The nanobody in this run covers a mostly helical surface on a thiamine-binding protein domain-containing protein from Bacteroidota. One stretch of helix mixes hydrophobic and positively charged side chains, and a second helix, a short loop and a bit of strand complete the patch.

Target: MVLHVQAYYILRFQVNLRIKMNISAQIQFIPLHATEPMAQVDTAIELIENSGLTYEVGPFGTSVEGPKIQVQSLIDQLLSLNTCEEFLLNVQYHIGENRLSNEEKVAKFR

Starting nanobody: QWQLVESGGGLVQAGGSLRLSCTASGFNIAFYVLGWYRQTAGNEREWVALIEGITDTYYADSVKGRFTISRDNAKNTVYLQMNSLKPEDTAVYYCTAEGVNLKTGDIERYWGQGTPVTVSS

The predicted pose of the binder on its target:
Amino acid sequence: MVLHVQAYYILRFQVNLRIKMNISAQIQFIPLHATEPMAQVDTAIELIENSGLTYEVGPFGTSVEGPKIQVQSLIDQLLSLNTCEEFLLNVQYHIGENRLSNEEKVAKFR
Amino acid sequence: QWQLVESGGGLVQAGGSLRLSCTASGFNIAFYVLGWYRQTAGNEREWVALIEGITDTYYADSVKGRFTISRDNAKNTVYLQMNSLKPEDTAVYYCTAEGVNLKTGDIERYWGQGTPVTVSS
Repeated sequence: MVLHVQAYYILRFQVNLRIKMNISAQIQFIPLHATEPMAQVDTAIELIENSGLTYEVGPFGTSVEGPKIQVQSLIDQLLSLNTCEEFLLNVQYHIGENRLSNEEKVAKFR
Repeated sequence: QWQLVESGGGLVQAGGSLRLSCTASGFNIAFYVLGWYRQTAGNEREWVALIEGITDTYYADSVKGRFTISRDNAKNTVYLQMNSLKPEDTAVYYCTAEGVNLKTGDIERYWGQGTPVTVSS
């Protein structure tokens, strides 16, 4: 069925574009009432470092960039950390087809 | 290890219904594009249904109105409800999950082992 095959390829192309679209997130993990709060922060940063996403550790959190699915998977893993009983997790997303990359956002100041 | 395991296949008479399930382990399905494919002997795998996000569903023309893809993220499971089954729906059914390989930038599609469905006339 030539028409069915063409429609499937159009759908596949559109879905693939959406899957590959990068987003940005700024992530801040804040342990509460932890005996070793900086060790808990280090654990969260290690998760980010091991995600395979582009990242930069900063003084007020860690920025990441990559496909939406993988960024969301990282956030889910942070929410599931068993090493910290209570924490705040701040996440700021930047999403859109015209999004500047994290590098592009800061390039003129570096 | 990432795994997808299908279940719910079997023998059913034409006009009947089956519900296929596919449970993931090692990853959270909430963040992946999920699908169903089917294969008859001697043929390539044929796309059946796709779910993107919570509500964006797509179907091959041959199954529209009869099949429904859905997901239960709490159970880490994707479903295919198959109604008004026909003998031509006889196939091995495979579920899929699709994401980006961050090392290559390519889309990777993960497959289950398949569950056979036979629709008798």

All structures and binding effects here are computed, not measured. Residues are numbered sequentially along each chain, without an antibody numbering scheme. Mutations are always in the nanobody, and each set is applied to the best sequence so far, the working design.

## Design 1: F31Y/Y58F

F31 in CDR1 rests against target I69, Q72, S73 and D76, and Y58 in CDR2 against target L11. With both mutated, binding is expected to decrease. The variant cannot be placed reliably, so it is unclear whether the added or the removed hydroxyl is responsible.

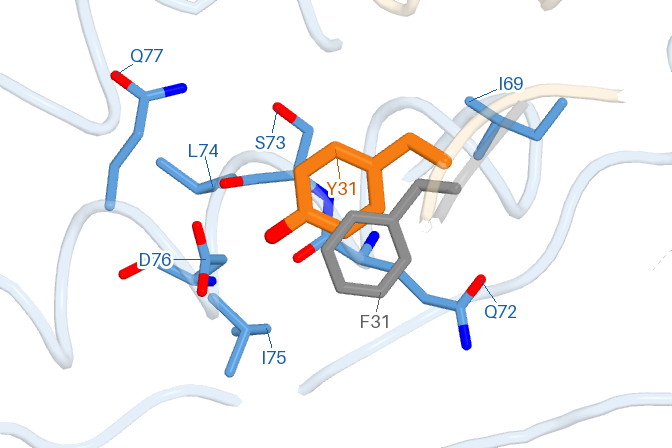
F31Y overlaid on the earlier pose near target I69, Q72, S73 and D76, with the old side chain gray, the new one orange and target residues blue. Each close-up shows one of several predicted models, with close polar atoms joined by dashes; the text goes by what most predictions agree on, which may be fewer bonds.

## Design 2: F31P/Y58L

The same two rings, facing target I69 and L11, become proline and leucine. Edited this way, the nanobody is predicted to bind less strongly. No dependable complex emerges; lost aromatic packing or a proline-distorted CDR1 could be why.

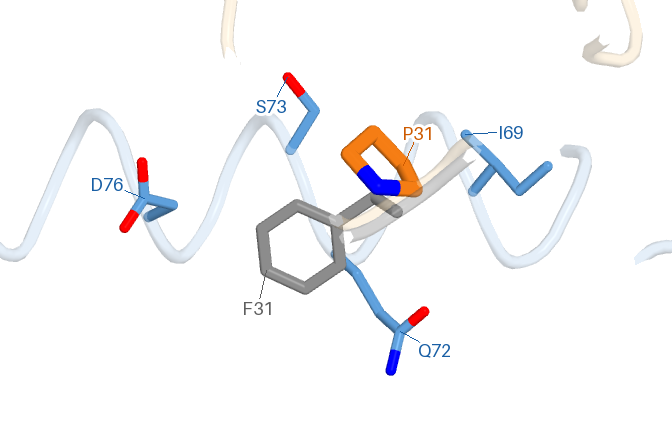
F31P overlaid near target I69, Q72, S73 and D76.

## Design 3: F31A/V33F/V100Q

Now take F31 together with V33, which touches target V15 and I19, and V100 in CDR3, which meets target I19, K20 and P67. The trio helps predicted binding and becomes the working design.

A31 only grazes the target and binder Y32 loses its packing, but F33 spans target V15, R18, I19 and I69. Q100 retains target K20, P67 and a backbone hydrogen bond to Q70. A ring bridging both helices may explain the gain, though no mutation is isolated.

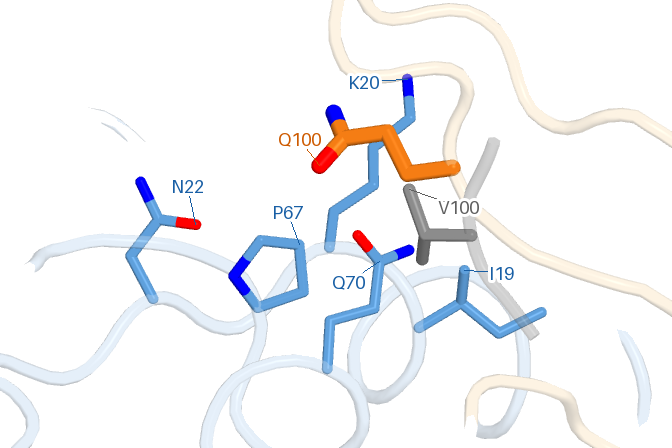
V100Q with target I19, K20, P67 and Q70.

## Design 4: A31Y/Q100V/L102T

A31 skims target I69, Q100 lies against K20 and P67, and binder L102 nestles among target G52, L53, P67 and Q70. Versus the working design, the modelled variant binds far more weakly. Its placement is uncertain, but threonine may be too short and polar for leucine's niche.

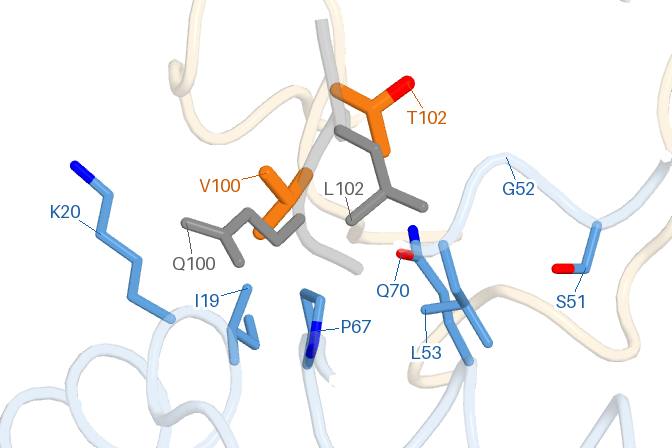
Q100V/L102T with target K20, G52, L53, P67 and Q70.

## Design 5: F33Q/L102W

F33 bridges the target's helices, and L102 sits against its G52 loop. The nanobody bearing both mutations is predicted to stick far worse, with no convincing docking arrangement. Glutamine may sacrifice hydrophobic contact, tryptophan may crowd the loop, or both.

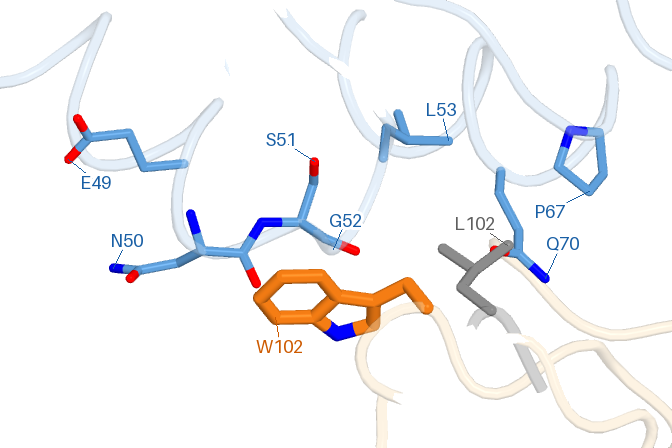
L102W overlaid near target G52, L53, P67 and Q70.

## Design 6: F33M/G99S

F33 covers target V15 and I19, while G99 just brushes I19. Once both change, binding is expected to fall sharply. There are no trustworthy contacts to read, but flexible methionine may be a poor substitute for a flat ring.

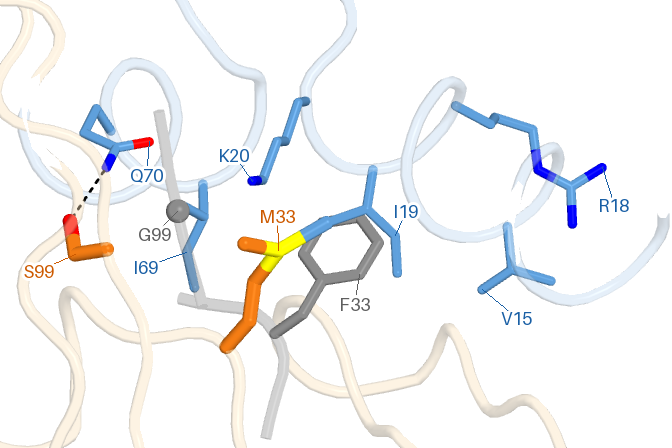
F33M/G99S with target V15, R18, I19 and I69.

## Design 7: Y58P

Y58 leans on target L11. With proline there, the nanobody is predicted to bind about as strongly, and the working design stays. P58 also meets L11, suggesting that a small nonpolar ring suffices.

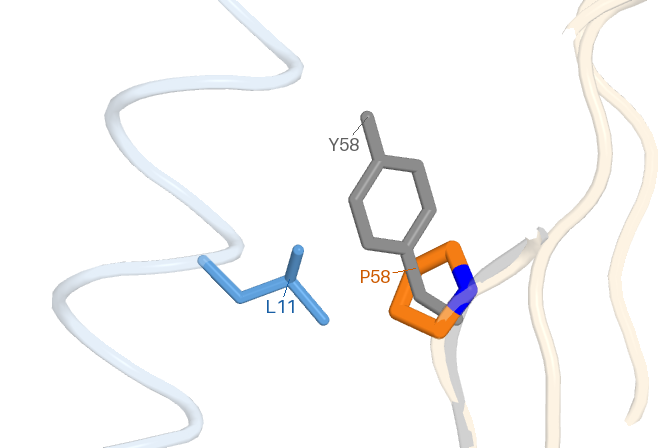
Y58P beside target L11.

## Design 8: L50I

Consider L50, a CDR2 residue lying against target V15. Isoleucine helps computed binding and is carried forward. I50 makes only glancing contact with target R12 and V15, so the contacts do not explain the gain.

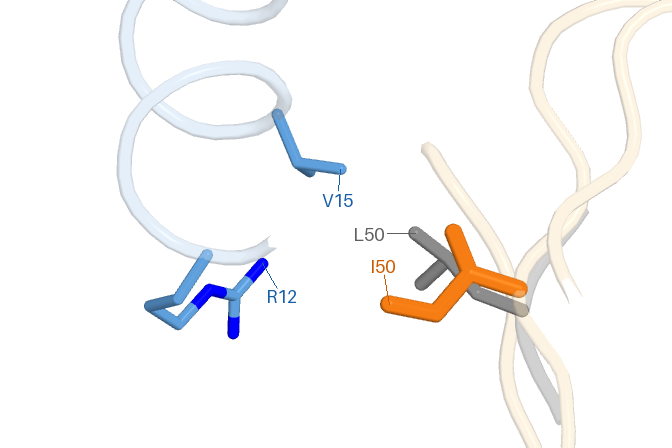
L50I with target R12 and V15.

## Design 9: A30T

A30 in CDR1 hardly reaches target I69 and S73. Side by side, variant and working design are predicted to bind about equally, so alanine stays. T30 gains a hydrogen bond to S73, which perhaps just replaces one with water.

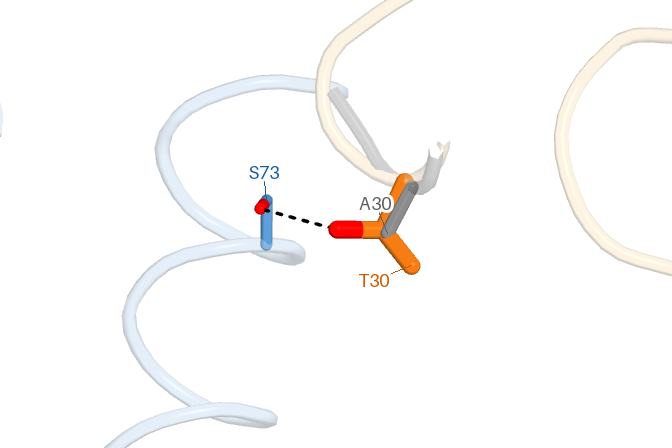
A30T beside target S73.

## Design 10: F33M/I50E/Y58W

F33 spans the helices, I50 sits near target V15, and Y58 touches target L11 while now also hydrogen bonding to R18. The triple mutant is expected to hold the target far less well. No reliable structure results; burying a charge near V15 is one plausible cost, losing the F33 ring another.

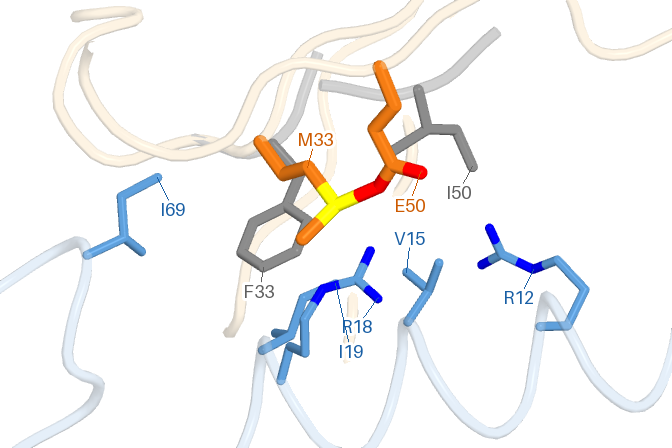
F33M/I50E with target R12, V15, R18 and I19.

## Design 11: E52W

E52 in CDR2 forms a salt bridge with target R18. With tryptophan instead, predicted binding drops steeply. The new contacts are uncertain, but the lost charge pair, perhaps with the added bulk, is the likely cause.

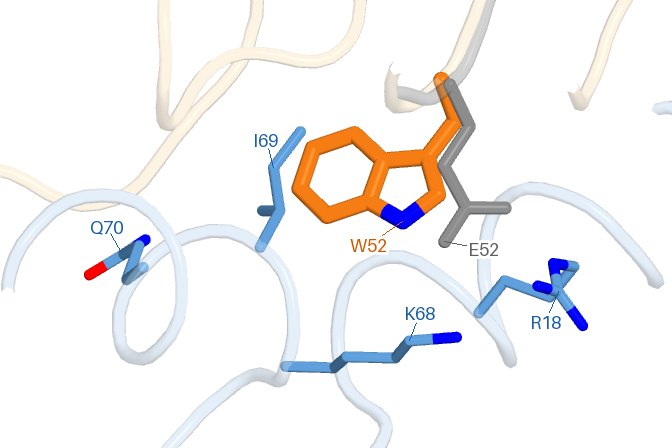
E52W overlaid near target R18, K68 and I69.

## Design 12: L102M

L102 contacts target G52, L53, P67 and Q70. Given methionine there, the nanobody is predicted to bind less strongly. M102 keeps P67 and Q70 but loses G52 and L53, suggesting that leucine's branched tip fits this corner better.

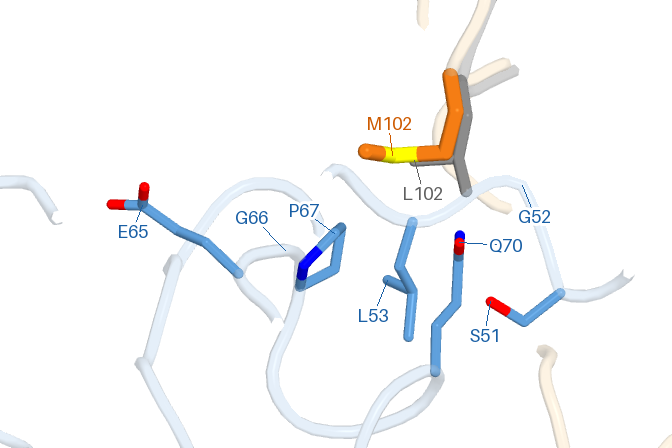
L102M with target G52, L53, P67 and Q70.

## Design 13: Y58P/G99N

Next come Y58, which contacts target L11 and R18, and G99, at the edge of target I19. Mutating the pair helps modelled binding, and both changes join the working design.

P58 keeps L11 but loses the hydrogen bond to R18, while N99 only brushes target I19 and Q70, so the contacts offer little explanation. Y58P alone is neutral in design 7, which points toward N99, perhaps through CDR3 shape, although that comparison predates L50I.

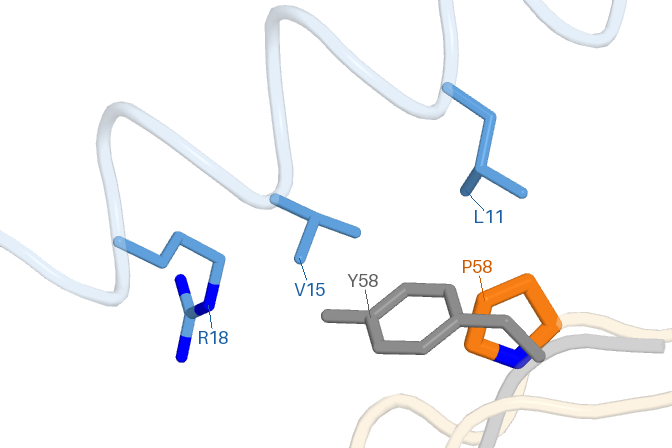
Y58P with target L11, V15 and R18.

## Design 14: F33V/Q100V/R109E

The helix-bridging F33 and Q100, next to target K20, revert to valine, while R109, close to the like-charged target R12, turns negative. Against the working design, computed binding is far weaker. The complex is poorly defined, and the reversions could mask any benefit from the charge swap.

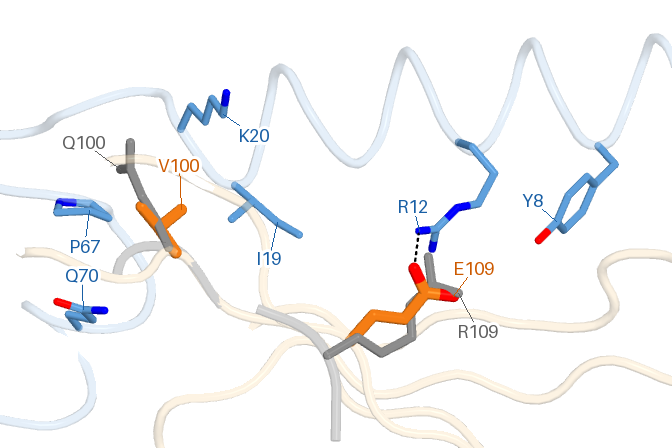
Q100V/R109E with target R12, K20, P67 and Q70.

## Design 15: Y32F/P58A

Y32 scarcely meets target I69, and P58 rests on target L11. The nanobody carrying this pair is predicted to stick far worse. It has no dependable placement, and the modest old contacts do not explain such a loss; altered loop shapes might.

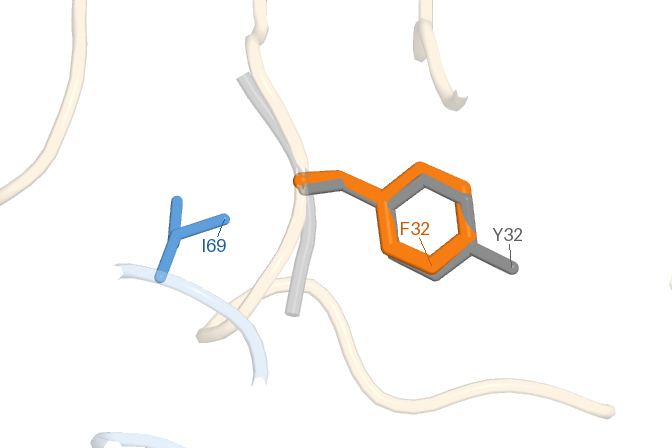
Y32F overlaid near target I69.

## Design 16: E98Q

E98 in CDR3 makes a salt bridge with target R12 and lies against I19. With glutamine, binding is expected to decrease greatly. No credible complex is found, but the two side chains are nearly the same size, so the missing charge is probably responsible.

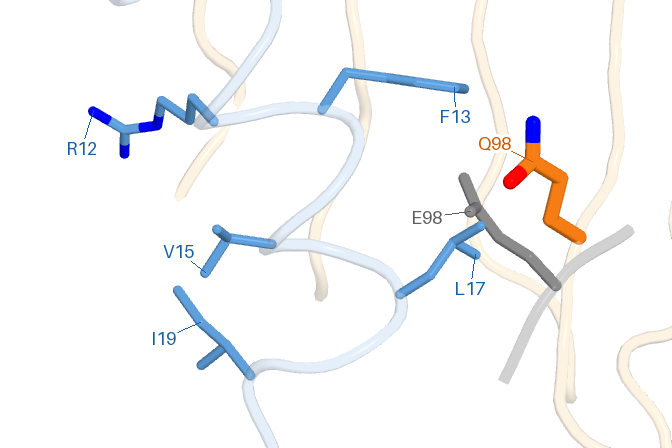
E98Q with target R12, V15 and I19.

## Design 17: A31Y/N99G/Q100V

A31 and N99 both lightly touch target Q70, and Q100 sits against K20 and P67. With all three mutated, the nanobody is predicted to bind far less strongly, and its position is unresolved. Design 4 shares A31Y/Q100V, which casts suspicion on that pair without separating the two.

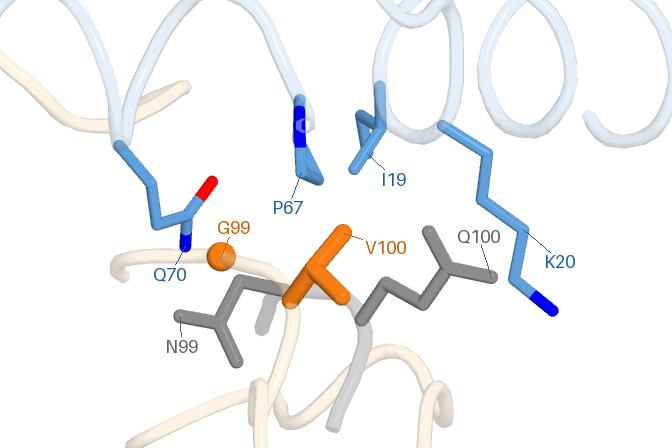
Q100V/N99G with target I19, K20, P67 and Q70.

## What this target wants

The best overall is design 13, carrying F31A/V33F/L50I/Y58P/G99N/V100Q. It is predicted to bind far better than the start, with moderate confidence in the modelled interface.

Final nanobody: QWQLVESGGGLVQAGGSLRLSCTASGFNIAAYFLGWYRQTAGNEREWVAIIEGITDTPYADSVKGRFTISRDNAKNTVYLQMNSLKPEDTAVYYCTAENQNLKTGDIERYWGQGTPVTVSS

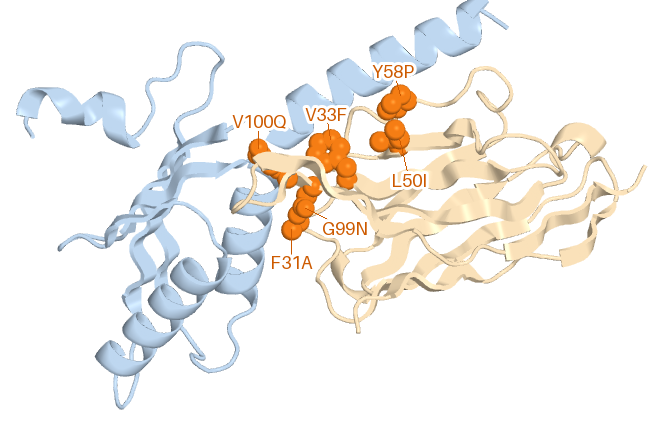
The final complex, with the target pale blue, the nanobody pale orange and side chains that differ from the start as orange spheres.

The predictions favor acidic side chains facing the target's arginines: binder E98 for R12, and E52, joined by D56, for R18. Replacing either glutamate alone is very costly.

They also favor closely fitted hydrophobic contacts, with leucine at binder position 102 against the target's G52 loop and isoleucine at 50 beside target V15. Either proline or tyrosine at 58 can cover target L11. Binder Y37, W47 and I107 add further contacts but are untested. F33 bridging the helices, a small A31, and polar N99 and Q100 belong to the favored combination, though their support comes only from grouped mutations.

The changes to avoid are removing those negative charges, swapping out L102 or the F33 ring, and, more tentatively, putting tyrosine at 31 or a charge at 50. An extra hydrogen bond at the rim brings no predicted gain by itself.